A tryptophan on one of the target's helices offered a broad aromatic face to the binder, in a site otherwise rich in acidic side chains. The target was a DUF4085 family protein from Anoxybacillus, possibly a single domain of it, and the binder was an 80-residue minibinder.

Target sequence: MVKYYTFELWGDQSPEAEKQWLRNDKAYYERVKFLKKRISDEAYKILVEKGFHDYTLNEFKVIQEGYDFRKWKIKVEMVVTNEIETWKIKVENVKKIFINHNGTSDDTGFDDWGYEELLDVDESTLSFEILFASGSTILLHFPNNNIFVKQIK

Starting binder: EERYPFRGRYGGYDADYRVIIPDADLEDLGLKRVRLNVRARDADDELHAFTVFKHVHLRRDDDGNLWVRTHHREPWVRIA

Computed backbone of the complex, before any changes:
Amino acid sequence: MVKYYTFELWGDQSPEAEKQWLRNDKAYYERVKFLKKRISDEAYKILVEKGFHDYTLNEFKVIQEGYDFRKWKIKVEMVVTNEIETWKIKVENVKKIFINHNGTSDDTGFDDWGYEELLDVDESTLSFEILFASGSTILLHFPNNNIFVKQIK
Amino acid sequence: EERYPFRGRYGGYDADYRVIIPDADLEDLGLKRVRLNVRARDADDELHAFTVFKHVHLRRDDDGNLWVRTHHREPWVRIA
């Protein structure tokens, strides 16, 4: 579950919710800065400082590849776009994939990419979680230095 | 429906918006998926013009003015 940018706070226009969102935003940035050395400078710049608010998730691929006898690695590739820019996000050595999607009656799919959270699971494992405007979430766990971004348009 | 021009940011670029808000959403404000006409210039000064449906925050202040925000980190902009 997302910890800082929650679906409930995103939709709540009360002054109390606005204050809580701002506290959570500050708390997230204070926490995530300690992860800066656990991913590349480019990945930190794009996933933490820029973000993908209002992008559309065009592709989500799970790829399982053999690398030794009875040994497999899983990677995830995502393509996101906002009409101007298109980015590829690649996550290697994925340890957990959890997708919570409750479809909508209007066929909007996941809807807008709202907010993303990069957090630590432990000293060697990170999590990346996406909250969509549909209320759906995608959660990935992966080792340090195994998340990459590249602009492809 | 009502249509309001405003300036803001889109994908890190300065943008001229026109937000198109159905009357139902004007009577029940908050986080709404609305039609936006967007005109933005990228880093190479190339103009992009398009229409999208995106979630925006809509509120009315104590004086009855209508405000929009396209992102929590963007300032509120008065549109009416």
């Amino acid at each position: 579950m997302v910890k800082y940018y929650t679906f409930e706070l995103w939709g709540d226009q009360s002054p109390e919710a606005e204050k809580q969102w701002l506290r959570n935003d500050k708390a997230y940035y204070e926490r995530v800065k300690f992860l800066k050395k656990r991913i590349s400078d480019e990945a930190y710049k794009i996933l933490v400082e820029k973000g993908f608010h209002d992008y559309t998730l065009n592709e989500f691929k799970v790829i399982q590849e053999g690398y030794d006898f009875r040994k497999w690695k899983i990677k995830v590739e995502m393509v996101v776009t906002n009409e101007i820019e298109t980015w590829k996000i690649k996550v290697e050595n994925v340890k957990k994939i959890f997708i919570n999607h409750n479809g909508t009656s209007d066929d909007t799919g996941f809807d807008d990419w709202g907010y993303e959270e990069l957090l630590d699971v432990d000293e060697s494992t990170l999590s990346f979680e996406i909250l969509f405007a549909s209320g759906s979430t995608i959660l990935l766990h992966f080792p340090n230095n195994n998340i990459f971004v590249k602009q492809i348009k | 429906e009502e249509r309001y021009p405003f300036r803001g940011r889109y994908g890190g670029y300065d943008a001229d918006y026109r937000v198109i808000i159905p009357d139902a959403d004007l009577e029940d404000l908050g986080l709404k998926r609305v039609r936006l006409n967007v005109r933005a210039r990228d880093a190479d000064d190339e103009l992009h013009a398009f229409t999208v449906f995106k979630h925006v925050h809509l509120r009315r202040d104590d004086d009855g003015n209508l405000w929009v925000r396209t992102h929590h980190r963007e300032p509120w902009v008065r549109i009416a």

That tryptophan, W10, lay against binder residues L31, H57 and H72. Elsewhere, binder aromatics gathered around the target's N82–E85 loop, and basic side chains paired with its E18, D25, D111 and D112. All structures and outcomes here were computed, and none was measured in a laboratory. Each candidate was made from, and compared with, the best design so far, called the reference.

## Candidate 1: H48Y

With H48Y, the binder was predicted to grip the target far better. On the binder's fourth strand, histidine and tyrosine both rested against target I84, but the larger ring may have covered that hydrophobic side chain more fully. New hydrogen bonds also joined binder K54 to target T56 and the binder's L58 backbone to target Q13. This candidate became the reference.

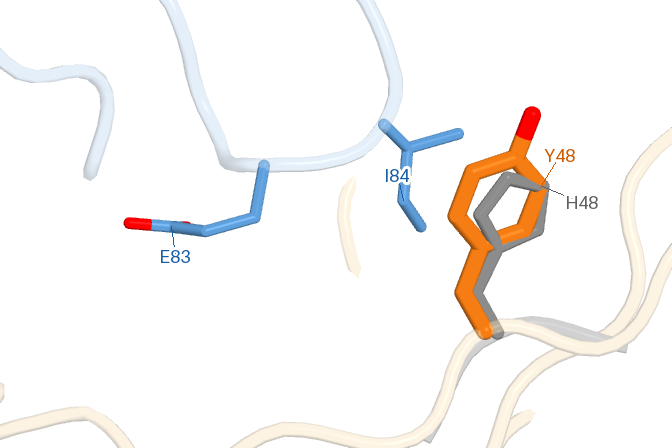
H48Y beside target E83 and I84, with the old side chain in gray, the new in orange and target residues in blue. Each close-up shows one of several predicted models, with close polar atoms joined by dashes; the text follows the consensus of the predictions, so the two can differ.

## Candidate 2: R33Q

R33Q sharply worsened predicted affinity. The arginine, on the binder's third strand, had formed a salt bridge with target D111, which neutral glutamine could not reproduce. The candidate could not be placed reliably on the target and was set aside.

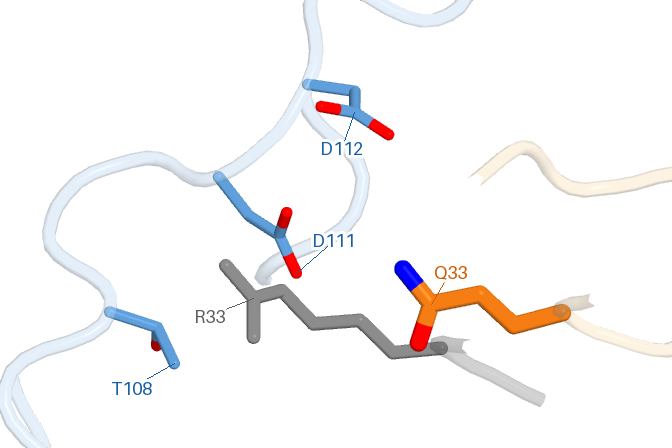
R33Q with target T108, D111 and D112.

## Candidate 3: W76F

The W76F variant's predicted affinity sank far below the reference. This binder loop tryptophan had only grazed target Q13, yet with phenylalanine no dependable binding mode emerged. So slight a contact did not explain the loss; the indole may have supported the binder's own shape.

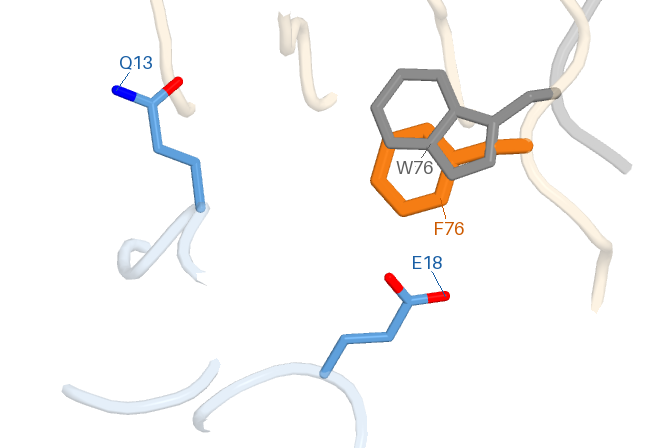
W76F with target Q13 and E18.

## Candidate 4: G30M

With G30M adopted, the target was expected to be held far more weakly. The glycine, on the binder's third strand, had just brushed target Q13, and the methionine variant's position on the target was uncertain. A side chain here may have crowded the interface or strained a backbone suited to glycine.

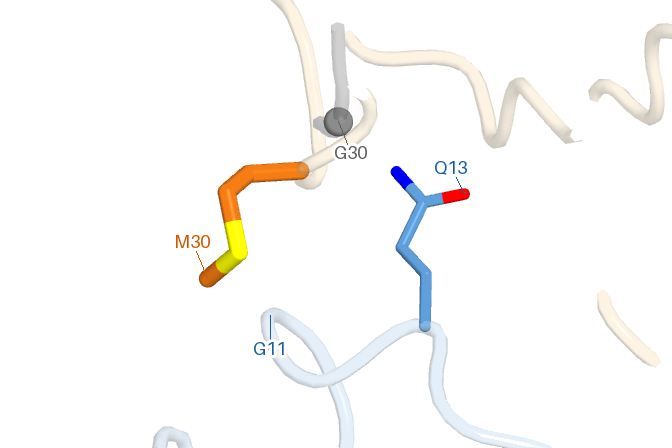
G30M with target G11 and Q13.

## Candidate 5: R33K

Carrying R33K, the binder had a far worse predicted grip. Lysine kept the salt bridge to target D111, but binder Y10 lost its hydrogen bond to the target's N82 backbone, and binder Y13 and L31 no longer packed against target E85 and G11, respectively. Charge alone seemed insufficient: arginine's reach and flat guanidinium group may have set the spacing between the proteins.

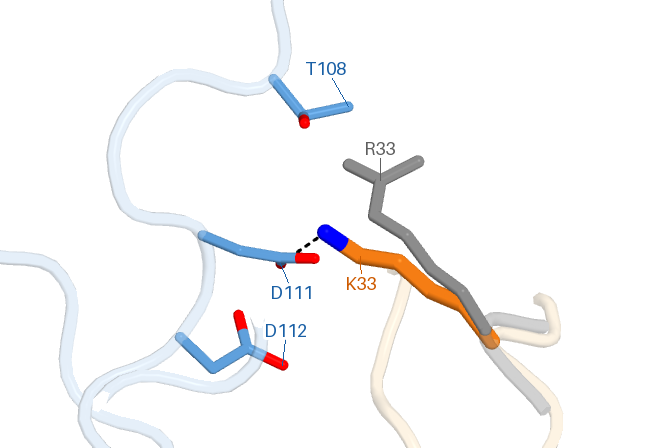
R33K with target T108, D111 and D112.

## Candidate 6: R33G

R33G brought a steep fall in computed affinity. Glycine removed the side chain that had reached target D111 and may also have loosened the binder's strand. No convincing complex was obtained, so arginine stayed.

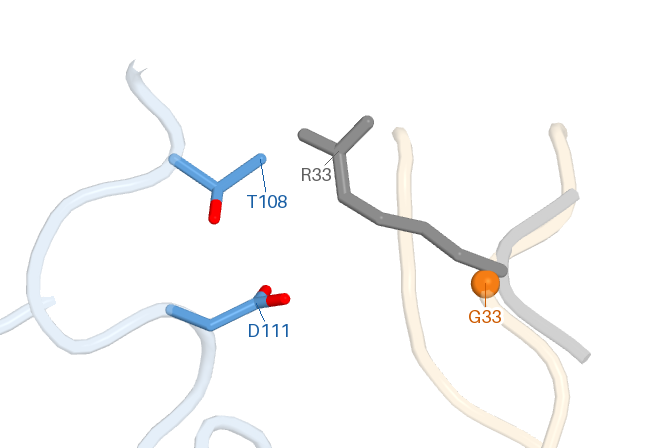
R33G with target T108 and D111.

## Candidate 7: F53Y

The F53Y variant's modelled affinity dropped below the reference. Either ring, on the binder's fourth strand, made only marginal contact with target D112. However, neighboring K54 lost its links to target T56 and D112, and binder H72 left target W10. The added hydroxyl may have acted indirectly, by shifting the strand.

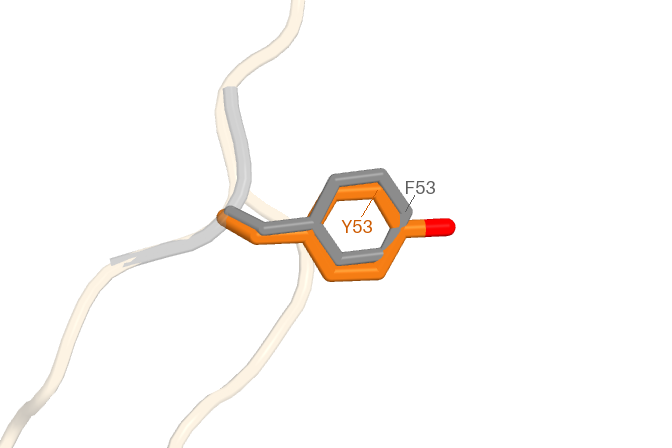
F53Y, with no target residue close enough to be drawn.

## Candidate 8: K54T

K54T was expected to leave the target held much more weakly. From the binder's fourth strand, the lysine had lain against target D54, hydrogen-bonded to its backbone and to T56, and formed a salt bridge with D112. Short, neutral threonine presumably could not span these partners, and the variant had no trustworthy placement.

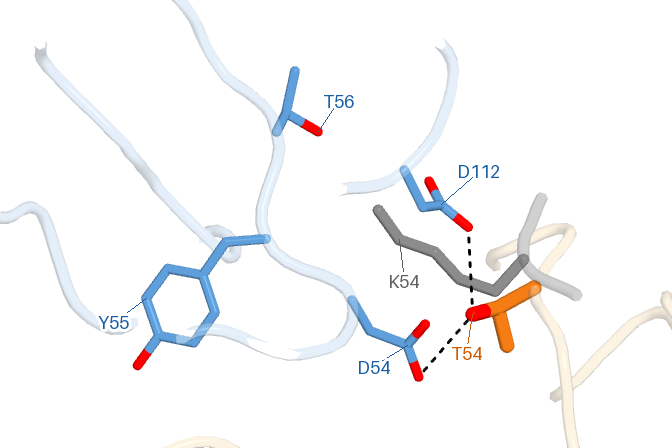
K54T with target D54, Y55, T56 and D112.

## Candidate 9: F50I

With F50I, the binder was predicted to grip far less well. The phenylalanine, also on the fourth strand, had pressed against target E83 and I84, whereas the isoleucine variant found no reliable orientation. A branched aliphatic group was apparently a poor substitute for a flat ring.

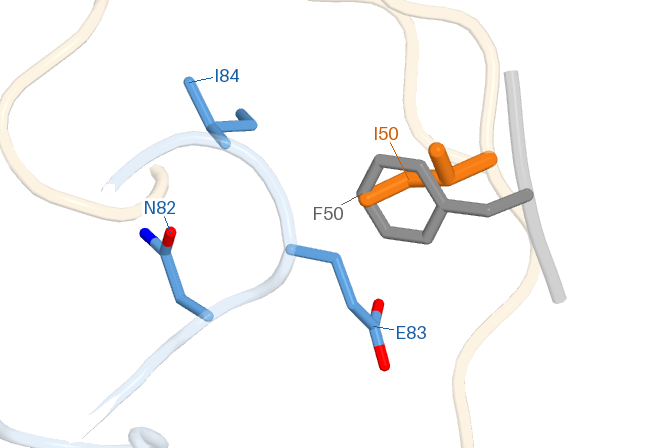
F50I with target N82, E83 and I84.

## Candidate 10: H71W

H71W improved predicted affinity. The histidine, in a binder loop, had touched target H53; tryptophan kept that contact and extended to target Y115. The added aromatic packing seemingly outweighed two losses, binder H57's packing against target Q13 and binder T70's backbone hydrogen bond to target H53. This candidate, carrying H48Y and H71W, became the reference.

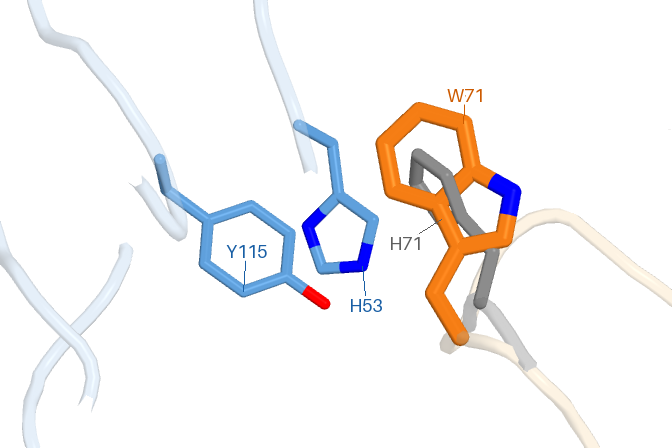
H71W with target H53 and Y115.

## Candidate 11: H72V

The H72V variant's computed affinity fell well below the reference. This binder loop histidine had nestled against target W10 and W21 while hydrogen-bonding to Y115. Valine offered neither a ring nor a polar group, which may be why the binding mode became uncertain.

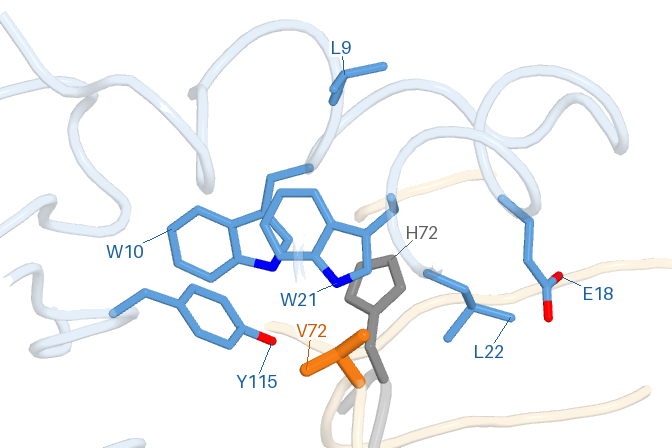
H72V among target L9, W10, E18, W21, L22 and Y115.

## Candidate 12: H72R

With H72R in place, the predicted hold on the target weakened. Arginine stayed against target W21, formed a salt bridge with E18 and hydrogen-bonded to the backbone of L9 and D12, but gave up histidine's contacts with W10 and Y115. The new polar bonds apparently did not make up for a compact ring that fitted both tryptophans.

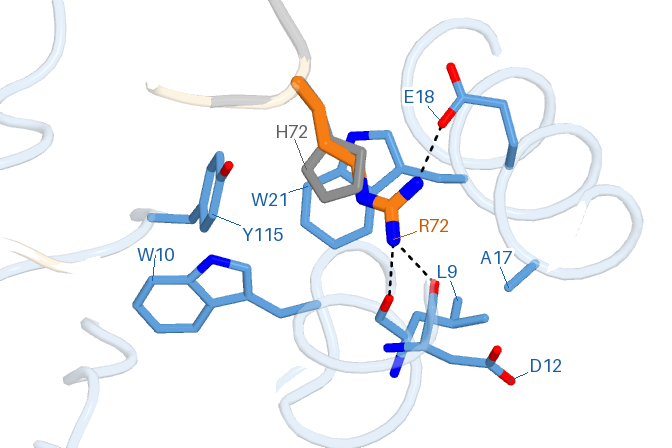
H72R among target residues including L9, W10, D12, E18, W21 and Y115.

## Candidate 13: F50L

Bearing F50L, the binder gripped the target worse in the prediction. Leucine still met target E83 and I84, although binder V52 lost contact with E83. It did less harm than isoleucine, perhaps because it branches at the same carbon as phenylalanine, but the ring remained preferable.

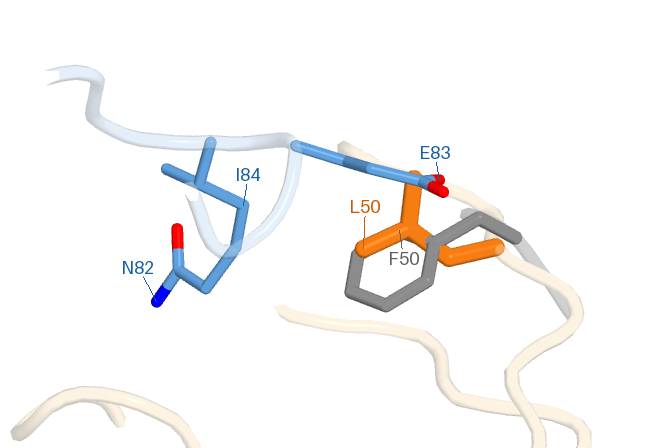
F50L with target N82, E83 and I84.

## Candidate 14: R18E

R18E raised predicted affinity. Neither side chain, on the binder's second strand, made lasting contact with the target, so the contacts did not explain the gain. The charge reversal may have benefited the arginine-rich binder's own fold. R18E joined H48Y and H71W in the new reference.

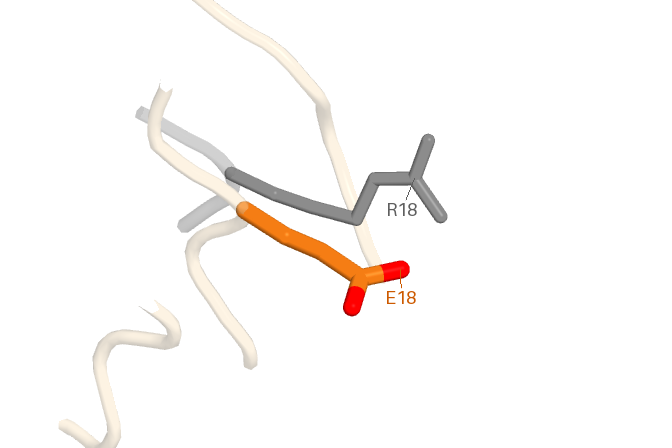
R18E, with no target residue near enough to be drawn.

## Candidate 15: H57N

The H57N variant's predicted affinity ended far below the reference. On the binder's fourth strand, asparagine kept histidine's hydrogen bond to target Q13 but packed against Q13 instead of W10. Binder H72 also left target W10, and the binder's L31 and L58 backbones lost their bonds to Q13. Regaining the bond from binder T70 to target H53 did not compensate, suggesting that the ring against W10 helped organize this region.

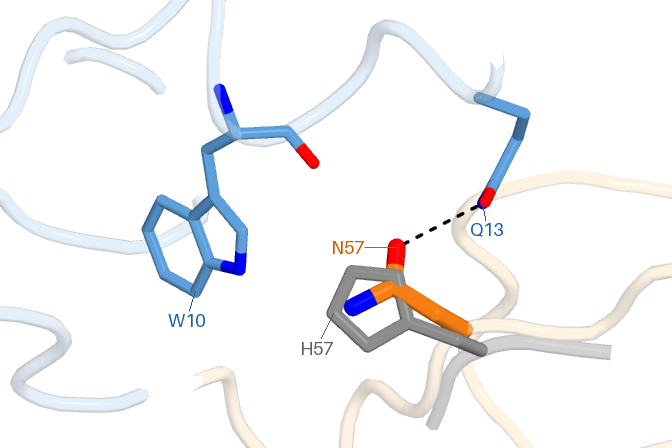
H57N with target W10 and Q13.

## Candidate 16: R69K

Adopting R69K was expected to loosen the hold greatly. Lysine preserved the salt bridge from the binder's fifth strand to target E18, but other contacts shifted. Binder K54 traded its bond to the target's D54 backbone for a salt bridge with that residue, and binder H72 and R73 gained contacts with target Y115 and E49, respectively. Binder L31 and V52 lost theirs with target Q13 and E83. As at position 33, arginine's geometry seemed to matter beyond its charge.

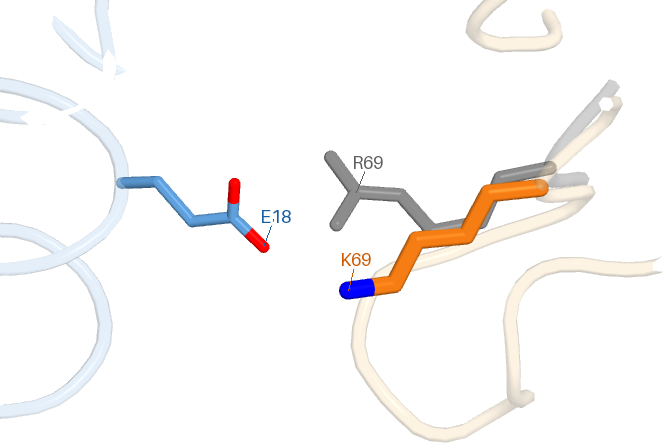
R69K with target E18.

## Candidate 17: W76Y

With W76Y, the binder's modelled grip worsened. Tyrosine turned a glancing contact with target Q13 into a hydrogen bond, but the binder's L31 backbone lost its own bond to Q13, and binder H57 left target W10. Tyrosine fared less badly than phenylalanine, yet neither smaller ring matched the indole.

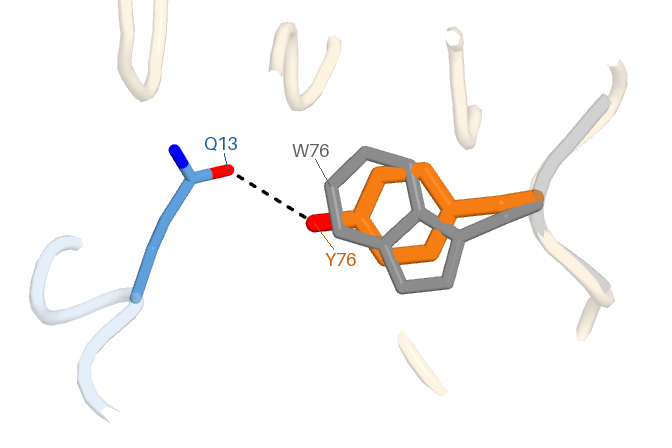
W76Y with target Q13.

## What the predictions favored

The best design carried R18E, H48Y and H71W. It had a confidently modelled interface and was predicted to bind far better than the starting binder.

Final binder: EERYPFRGRYGGYDADYEVIIPDADLEDLGLKRVRLNVRARDADDELYAFTVFKHVHLRRDDDGNLWVRTWHREPWVRIA

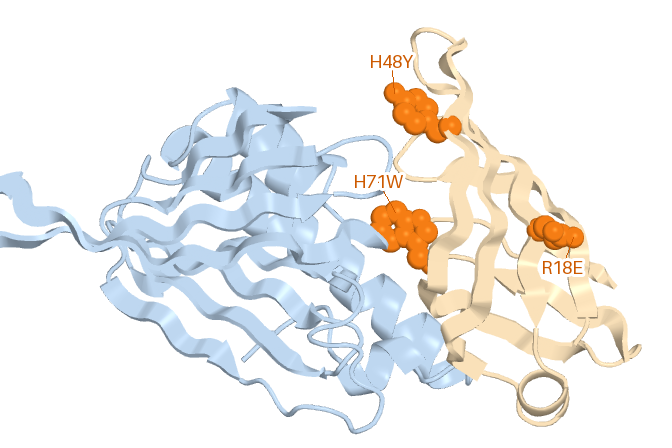
The final complex, with the target in pale blue, the binder in pale orange and the side chains that differ from the start as orange spheres.

The predictions favored rings over the target's hydrophobic surfaces: binder Y48 and F50 at target I84, binder W71 across target H53 and Y115, and binder H57 and H72 against target W10. They also favored long basic side chains, with binder R33, K54 and R69 facing target D111, D112 and E18, respectively. Binder Y10, Y13, L31, V52, H55, L58 and R73 completed the interface but were never varied.

Where contact was slight or absent, the predictions preferred G30, F53, W76 and E18 in the binder. They disfavored shrinking interface rings, removing salt bridges, exchanging arginine for lysine at positions 33 and 69, and gaining polar bonds at the cost of packing against target W10.